# Side-chain changes in a nanobody against an ANTAR domain protein

Our target is an ANTAR domain-containing protein from Nocardioides, possibly just one domain of it.

Here is its sequence: MLAEAFAHAARRLTEMSSLEETLTEIVRSARLSVPGADHVGVTASHRDGRFETLAATSDRVHEFDALQYALGEGPCVHAIEAHTIVHVPDVRREKRWPAYTAEARRRGLRAQIGVRLYDDRHGSGGLNIYSEQEDGLDASSAQAADLFAAHAALAMGKARAIDQLQEGLRSRQRIGVAVGILMQRYSMPEESAFAFLVRASSHGNVKLRDVASEVVREFEQGLDGTGSV

We start from this 119-residue nanobody: QVQLQESGGGLVQSGGSLRLSCAASRNIYGFDLLGWYRQAPGNQRELVASILDGRIINYVDSVKGRFTISRDIAENTVYLQMNSLNPEDTAVYYCKGAEITGRIVTSYWGKGTQVTVSS

Predicted complex (target, then binder):
């Protein structure tokens, strides 16, 4: 049962192509695969100090996530910082994070598992598993979560890399379109149009892709102005 | 950008009192969490006192009954009244504000103020 559910989840994750699809499948599959999981989320800790819930199976995830990150304490914060899995089998007996567990318990939380999902140059992320059931997350739940996180981390790494590559490709496409617009508008050869973009980028201290995007936006706005009533 | 500036630290004898202030560059009513944290040399930063949603107050066990967190919205200031100080309270004290915007939590920290309690 657990081994079969895990194997199925792992295959689905390797088949995902978009970051958004991968995140959605991670939280859905974790909720189905980890015994006693009621709510599951993935959270990012960004280099600029922001925390963001990237995916959630329910609004309860946002509530418990935000509490931990606002207070700066809790199982997910600790799991990310200490590079470990964190298991809280009973929030009523948990003493490590008294501000978090007191308020989370008041809101109905009974058990929690936090596990680091990734740590890279852009930030870190973790899997948060919440249960509102007495003894809902036992040792087998923690073992399932840890094993699931290892496979989800691989799928997440692939999806993040593809997403970054696709953004780079779109940026190059925008530059090419901008070059074409300038060639037509000013009757200049390709090399001259590209050099124009480079000089505008340098002069304005603006990334080349952003200059190109502005050229494209101005062109498209002109289409609206000529085509609108 | 949001800025928090602590003041009121210093050297005090054991048994004495200090009042820390944290002035914010924006309306503190907009923070979902206001708190004081401290870090002694060689230790991790720890939560000392917090106000959640403007009314849920928490203290670490070691300061209960001795420290009081409060705020003055009109002055955009958060306070920490510290009474019956002992040498174990020696640390750099940091003010924090946290803002919850949908799925994002943003935290703002002050630069810290030193509190030193002598025997």
């Amino acid at each position: 049962m657990l081994a079969e559910a895990f194997a199925h989840a792992a295959r689905r994750l390797t088949e995902m192509s978009s970051l958004e699809e991968t995140l959605t499948e991670i939280v859905r599959s974790a909720r189905l695969s980890v015994p006693g999981a009621d709510h599951v989320g993935v959270t990012a800790s960004h280099r600029d100090g922001r925390f963001e819930t990237l995916a959630a199976t329910s609004d309860r995830v946002h509530e418990f996530d935000a509490l931990q990150y606002a207070l700066g304490e809790g199982p997910c914060v600790h799991a990310i910082e200490a590079h470990t899995i964190v298991h809280v089998p009973d929030v009523r007996r948990e003493k490590r994070w008294p501000a978090y567990t007191a308020e989370a318990r008041r809101r109905g939380l009974r058990a929690q598992i936090g596990v680091r999902l990734y740590d890279d140059r852009h930030g870190s992320g973790g899997l948060n598993i919440y249960s509102e059931q007495e003894d809902g997350l036992d040792a087998s739940s923690a073992q399932a979560a840890d094993l699931f996180a290892a496979h989800a981390a691989l799928a997440m790494g692939k999806a993040r890399a593809i997403d970054q590559l696709q953004e780079g490709l779109r940026s190059r496409q925008r530059i090419g379109v901008a070059v074409g617009i300038l060639m037509q508008r000013y009757s200049m050869p390709e090399e001259s149009a590209f050099a124009f973009l480079v000089r505008a980028s340098s002069h304005g201290n603006v990334k080349l892709r952003d200059v190109a995007s502005e050229v494209v936006r101005e062109f498209e706005q002109g289409l609206d102005g000529t085509g609108s009533v | 950008q949001v800025q928090l500036q602590e003041s009121g630290g210093g050297l005090v004898q054991s048994g004495g009192s200090l009042r820390l202030s944290c002035a914010a560059s924006r309306n503190i009513y907009g923070f979902d969490l206001l708190g004081w944290y401290r870090q002694a040399p060689g230790n991790q930063r720890e939560l000392v006192a917090s106000i959640l949603d403007g009314r849920i107050i928490n203290y670490v066990d070691s300061v209960k009954g001795r420290f009081t967190i409060s705020r003055d919205i009109a002055e955009n200031t958060v306070y920490l009244q510290m009474n019956s100080l002992n040498p174990e309270d020696t640390a750099v004290y940091y003010c924090k504000g946290a803002e919850i915007t949908g799925r994002i939590v943003t935290s703002y920290w002050g630069k810290g103020t030193q509190v030193t309690v002598s025997s």

Numbering runs sequentially along each chain, with no antibody scheme. The target's site comprises a strand from Gly49 to Thr53, a helix bearing Ala66, Tyr69, Ala70 and Leu71, the loop after it, and a helical stretch from Pro98 to Arg107.

Every structure and binding outcome we discuss is computed, not measured. Each trial mutates the best binder so far, which we call the reference.

## 1. Val105Pro and Thr106Ser

Against the reference, Val105Pro with Thr106Ser is predicted to make a far poorer binder. In CDR3, Val105 forms a backbone hydrogen bond with target Phe51 and rests against target Ala66, Tyr69 and Ala70, while Thr106 meets target Arg50. The variant cannot be placed reliably. Proline lacks a backbone NH and may disrupt the pairing, but we cannot separate the two mutations.

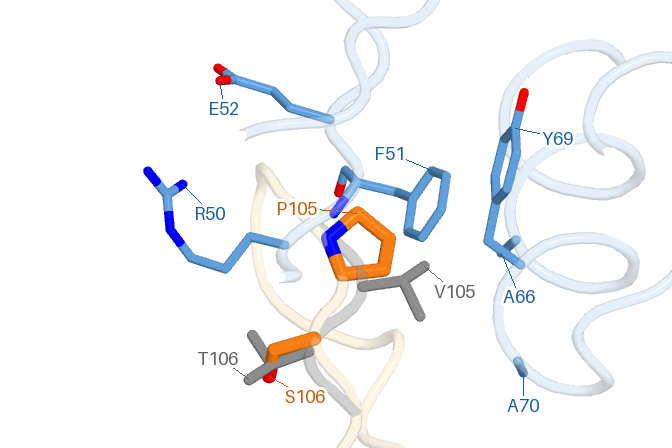
Val105Pro and Thr106Ser overlaid on the earlier pose near target Arg50, Phe51 and Ala70, with old side chains gray, new ones orange and target residues blue. In every panel, a dashed line is a polar contact in that particular model; the discussion ignores those that don't recur across predictions.

## 2. Ile104Thr

If the binder takes on Ile104Thr, its predicted engagement is severely impaired. Ile104, in CDR3, lies against target Arg50 and Glu52; with threonine, no dependable pose emerges. Those charged residues have nonpolar stems, which a smaller, polar side chain probably covers less well.

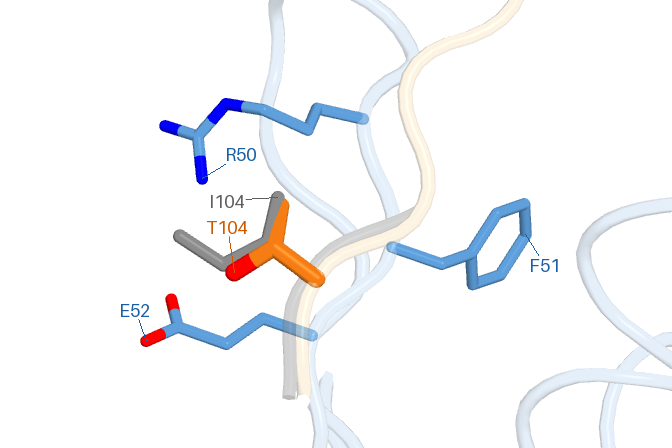
Ile104Thr beside target Arg50, Phe51 and Glu52.

## 3. Ser50Asp

Under Ser50Asp, the modelled interaction is strongly disfavoured. Ser50, in CDR2, only grazes target Leu71, yet aspartate leaves the binding position uncertain. Burying a charge beside that leucine may be costly.

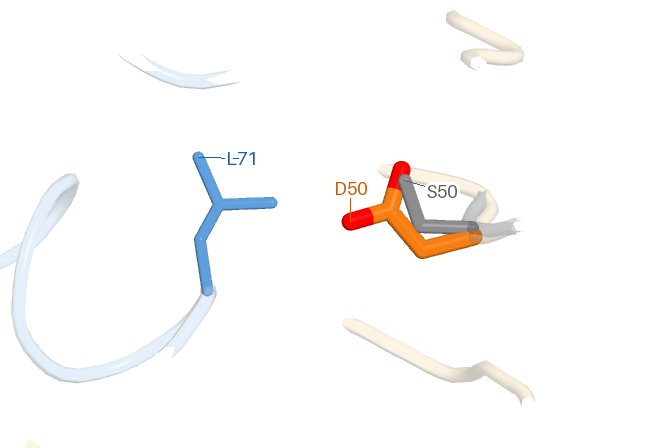
Ser50Asp overlaid on the earlier pose near target Leu71.

## 4. Asn58Phe

As a result of Asn58Phe, predicted affinity increases. This CDR2 asparagine touches target Ala99, whereas phenylalanine also reaches target Pro98. Aromatic rings sit well against proline, which plausibly explains the gain. Elsewhere, binder Arg103 settles against target Glu52. This variant becomes the reference.

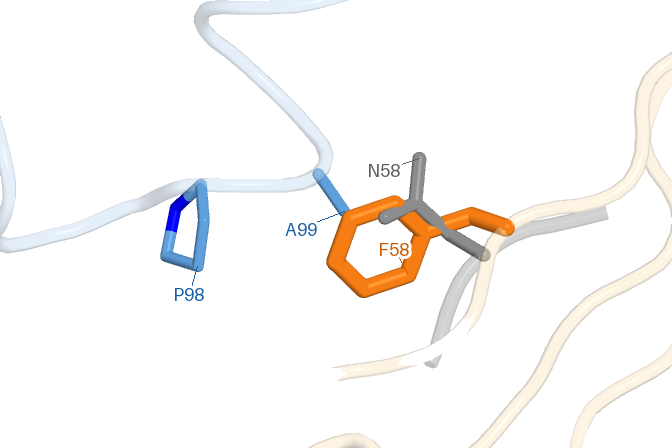
Asn58Phe beside target Pro98 and Ala99.

## 5. Ile104Asp

With Ile104Asp, computed affinity worsens sharply. The isoleucine's contacts with target Arg50 and Glu52 give way to an unresolved pose. Aspartate might pair with the arginine, but it could also repel the glutamate. Taken with threonine, this suggests nonpolar bulk matters here.

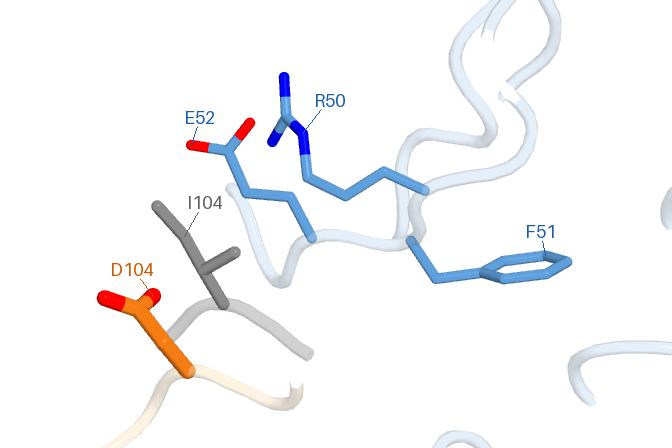
Ile104Asp beside target Arg50, Phe51 and Glu52.

## 6. Ile56Val

In the Ile56Val variant, predicted recognition is essentially intact. Ile56, in CDR2, leans on target Glu103, and the shorter valine only brushes it, so that contact seems to contribute little. We keep the reference.

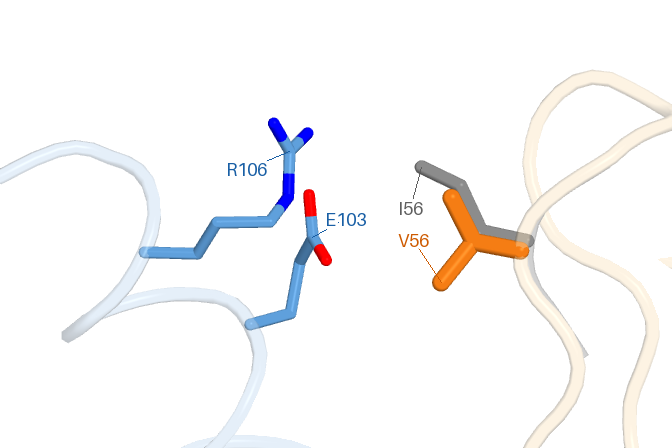
Ile56Val near target Glu103 and Arg106.

## 7. Leu33Tyr and Ile100Thr

Compared with the reference, Leu33Tyr with Ile100Thr is expected to leave a much poorer binder. Leu33, in CDR1, covers target Ala70 and Leu71, and Ile100, in CDR3, covers target Ala66. The variant has no trustworthy placement. Both mutations bring hydroxyls to a nonpolar helix face, and either could be responsible.

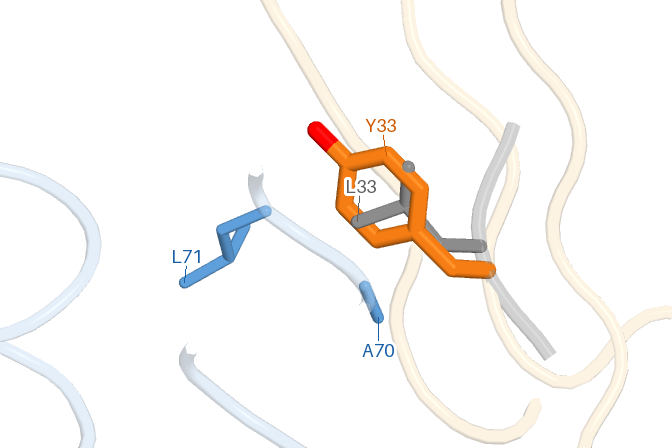
Leu33Tyr beside target Ala70 and Leu71.

## 8. Asp32Asn and Arg103Asn

If the binder takes on Asp32Asn and Arg103Asn, its predicted engagement is enhanced. Position 32, in CDR1, makes no consistent contact before or after. In CDR3, Asn103 gives up the arginine's packing against target Glu52 and Thr53, keeps the backbone hydrogen bond to Thr53, and adds a side-chain bond to that same backbone. Meanwhile, binder Asp53 loses its salt bridge to target Arg107.

The extra hydrogen bond may secure the loop, though neither mutation is tested alone. Both go forward.

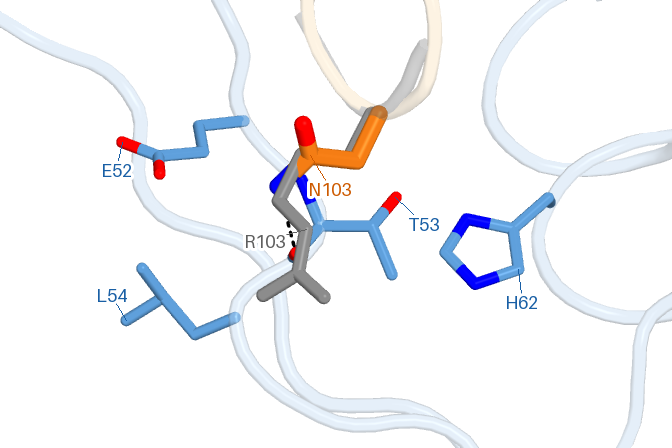
Arg103Asn near target Glu52, Thr53 and His62.

## 9. Phe58Ile

Under Phe58Ile, the predicted interaction is heavily disfavoured. Isoleucine keeps the contact with target Ala99 but loses Pro98. Being hydrophobic is apparently not enough at this position.

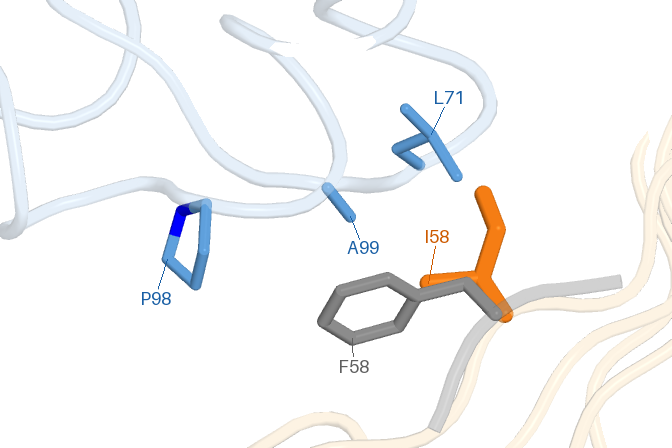
Phe58Ile near target Leu71, Pro98 and Ala99.

## 10. Leu33Phe

With Leu33Phe, modelled affinity decreases. Phenylalanine meets target Ala70 and Leu71 just as leucine does, and binder Asp53 even regains its salt bridge to target Arg107. The contacts do not explain the decline; perhaps the ring fits less comfortably.

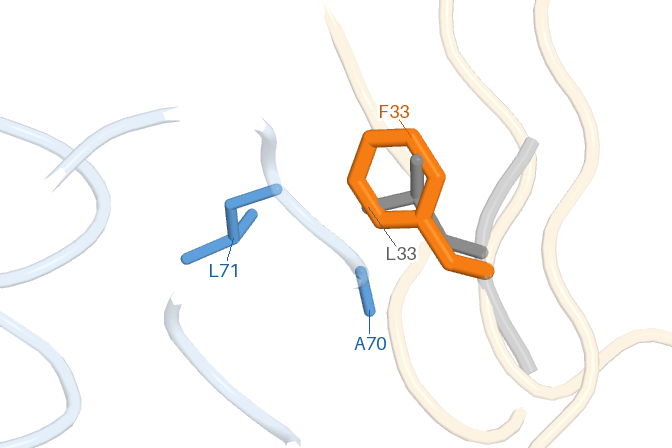
Leu33Phe beside target Ala70 and Leu71.

## 11. Phe58Met

Next comes Phe58Met, and predicted affinity worsens greatly. Methionine is long and flexible, yet it too holds target Ala99 while losing Pro98. That points toward a need for the ring's broad, flat face.

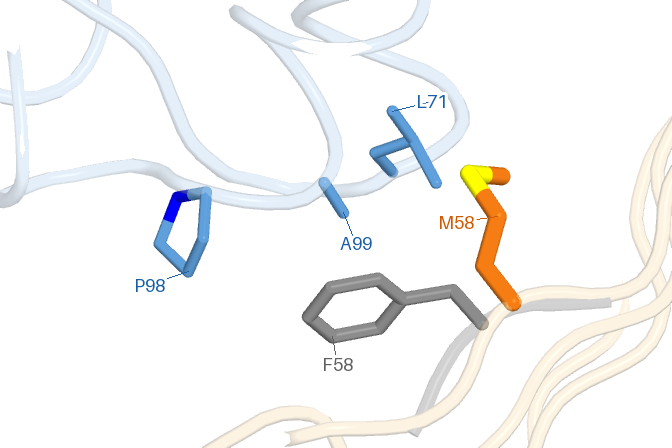
Phe58Met near target Leu71, Pro98 and Ala99.

## 12. Ile56Asp

In the Ile56Asp variant, computed recognition is better. In the current reference, Ile56 only skims target Glu103 and Arg106. Aspartate puts a negative charge close to Glu103, which would normally repel, so the contacts do not account for the gain. Nearby target arginines might compensate, but no salt bridge to Asp56 appears. We carry this mutation forward.

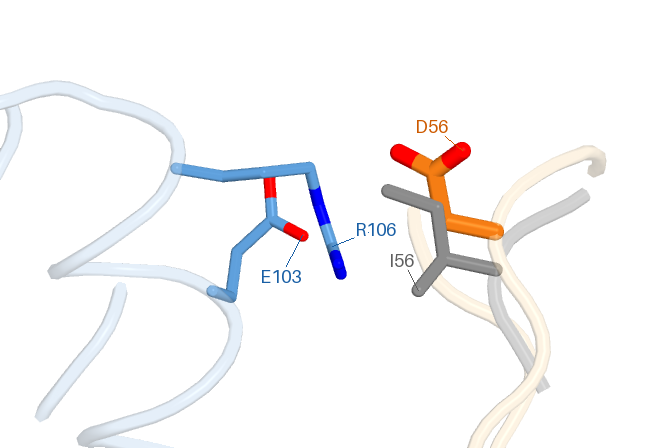
Ile56Asp near target Glu103 and Arg106.

## 13. Leu33Gln

Against the reference, Leu33Gln is predicted to give a poorer binder. Glutamine still touches target Ala70 and Leu71, but their side chains offer its amide no hydrogen-bond partner. Together with phenylalanine, this suggests that both shape and nonpolar character count.

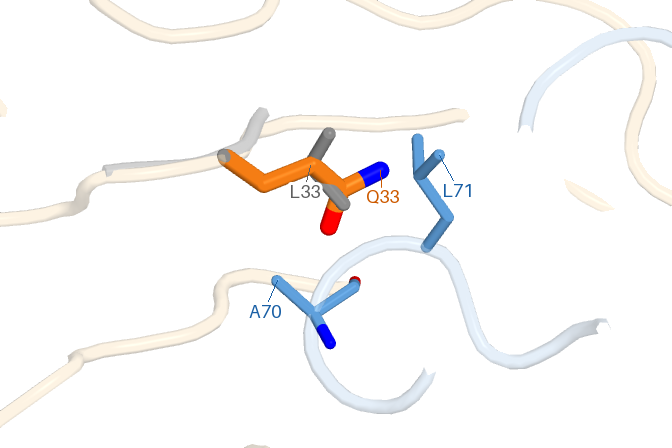
Leu33Gln beside target Ala70 and Leu71.

## 14. Phe58Asn

If the binder returns to its original residue through Phe58Asn, its expected engagement is badly impaired. Again, the contact with target Ala99 survives and the one with Pro98 disappears. The ring's advantage evidently persists alongside the later mutations.

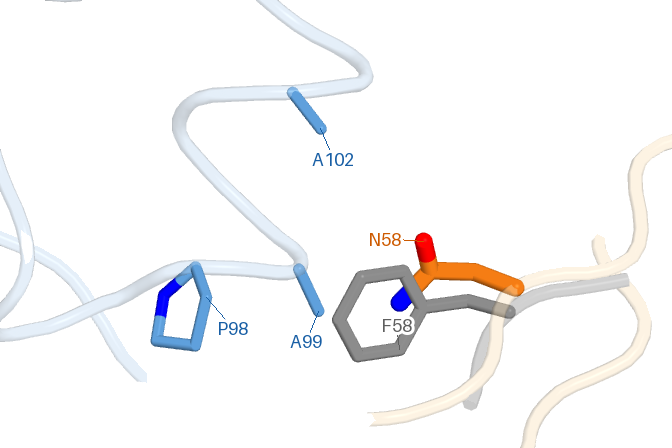
Phe58Asn near target Pro98, Ala99 and Ala102.

## 15. Lys96Val

Under Lys96Val, the modelled interaction is strongly disfavoured. Lys96, at the base of CDR3, hydrogen-bonds to the backbone of target Ala70, near the end of its helix. Valine's short hydrocarbon side chain cannot make that bond, which may be why the variant finds no convincing pose.

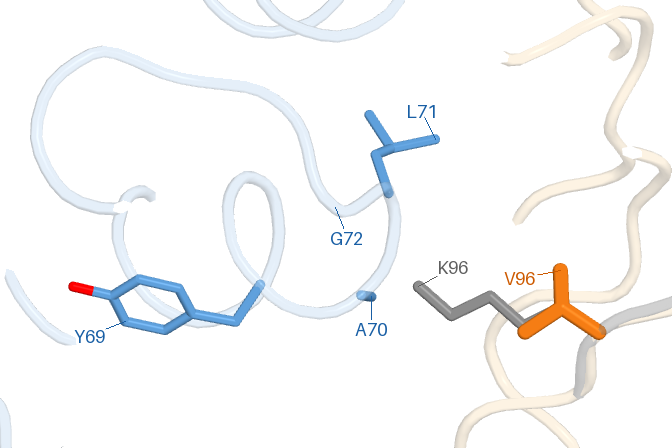
Lys96Val overlaid on the earlier pose near target Tyr69, Ala70 and Leu71.

## What this target wants from a binder

The best design comes from trial 12 and carries Asp32Asn, Ile56Asp, Asn58Phe and Arg103Asn. It is predicted to bind far better than the starting nanobody, with a confidently modelled interface.

Here is its sequence: QVQLQESGGGLVQSGGSLRLSCAASRNIYGFNLLGWYRQAPGNQRELVASILDGRDIFYVDSVKGRFTISRDIAENTVYLQMNSLNPEDTAVYYCKGAEITGNIVTSYWGKGTQVTVSS

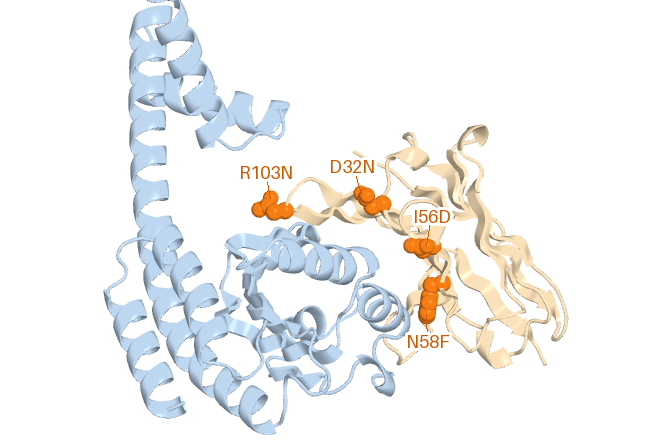
The final complex, with the target pale blue, the binder pale orange and side chains that differ from the start as orange spheres.

So what do the predictions favour? Along the target's strand, they favour backbone pairing from binder positions 103 and 105, with nonpolar isoleucine at 104 covering target Arg50 and Glu52. Asparagine at 103 adds a hydrogen bond, though its benefit is seen only together with binder Asn32.

The target's Ala66-to-Leu71 helix suits aliphatic side chains, supplied by binder Leu33, Ile100 and Val105. Its backbone accepts hydrogen bonds from binder Lys96 and from the untested framework residue Tyr37. Over target Pro98 and Ala99, phenylalanine at binder position 58 beats every alternative tried. Aspartate is favoured at binder position 56, for reasons that remain unclear.

On the binder, the predictions argue against small polar residues at 104, aspartate at 50, phenylalanine or glutamine at 33, and giving up the ring at 58 or the lysine at 96. The paired changes at 105 and 106, and at 33 and 100, are also best avoided.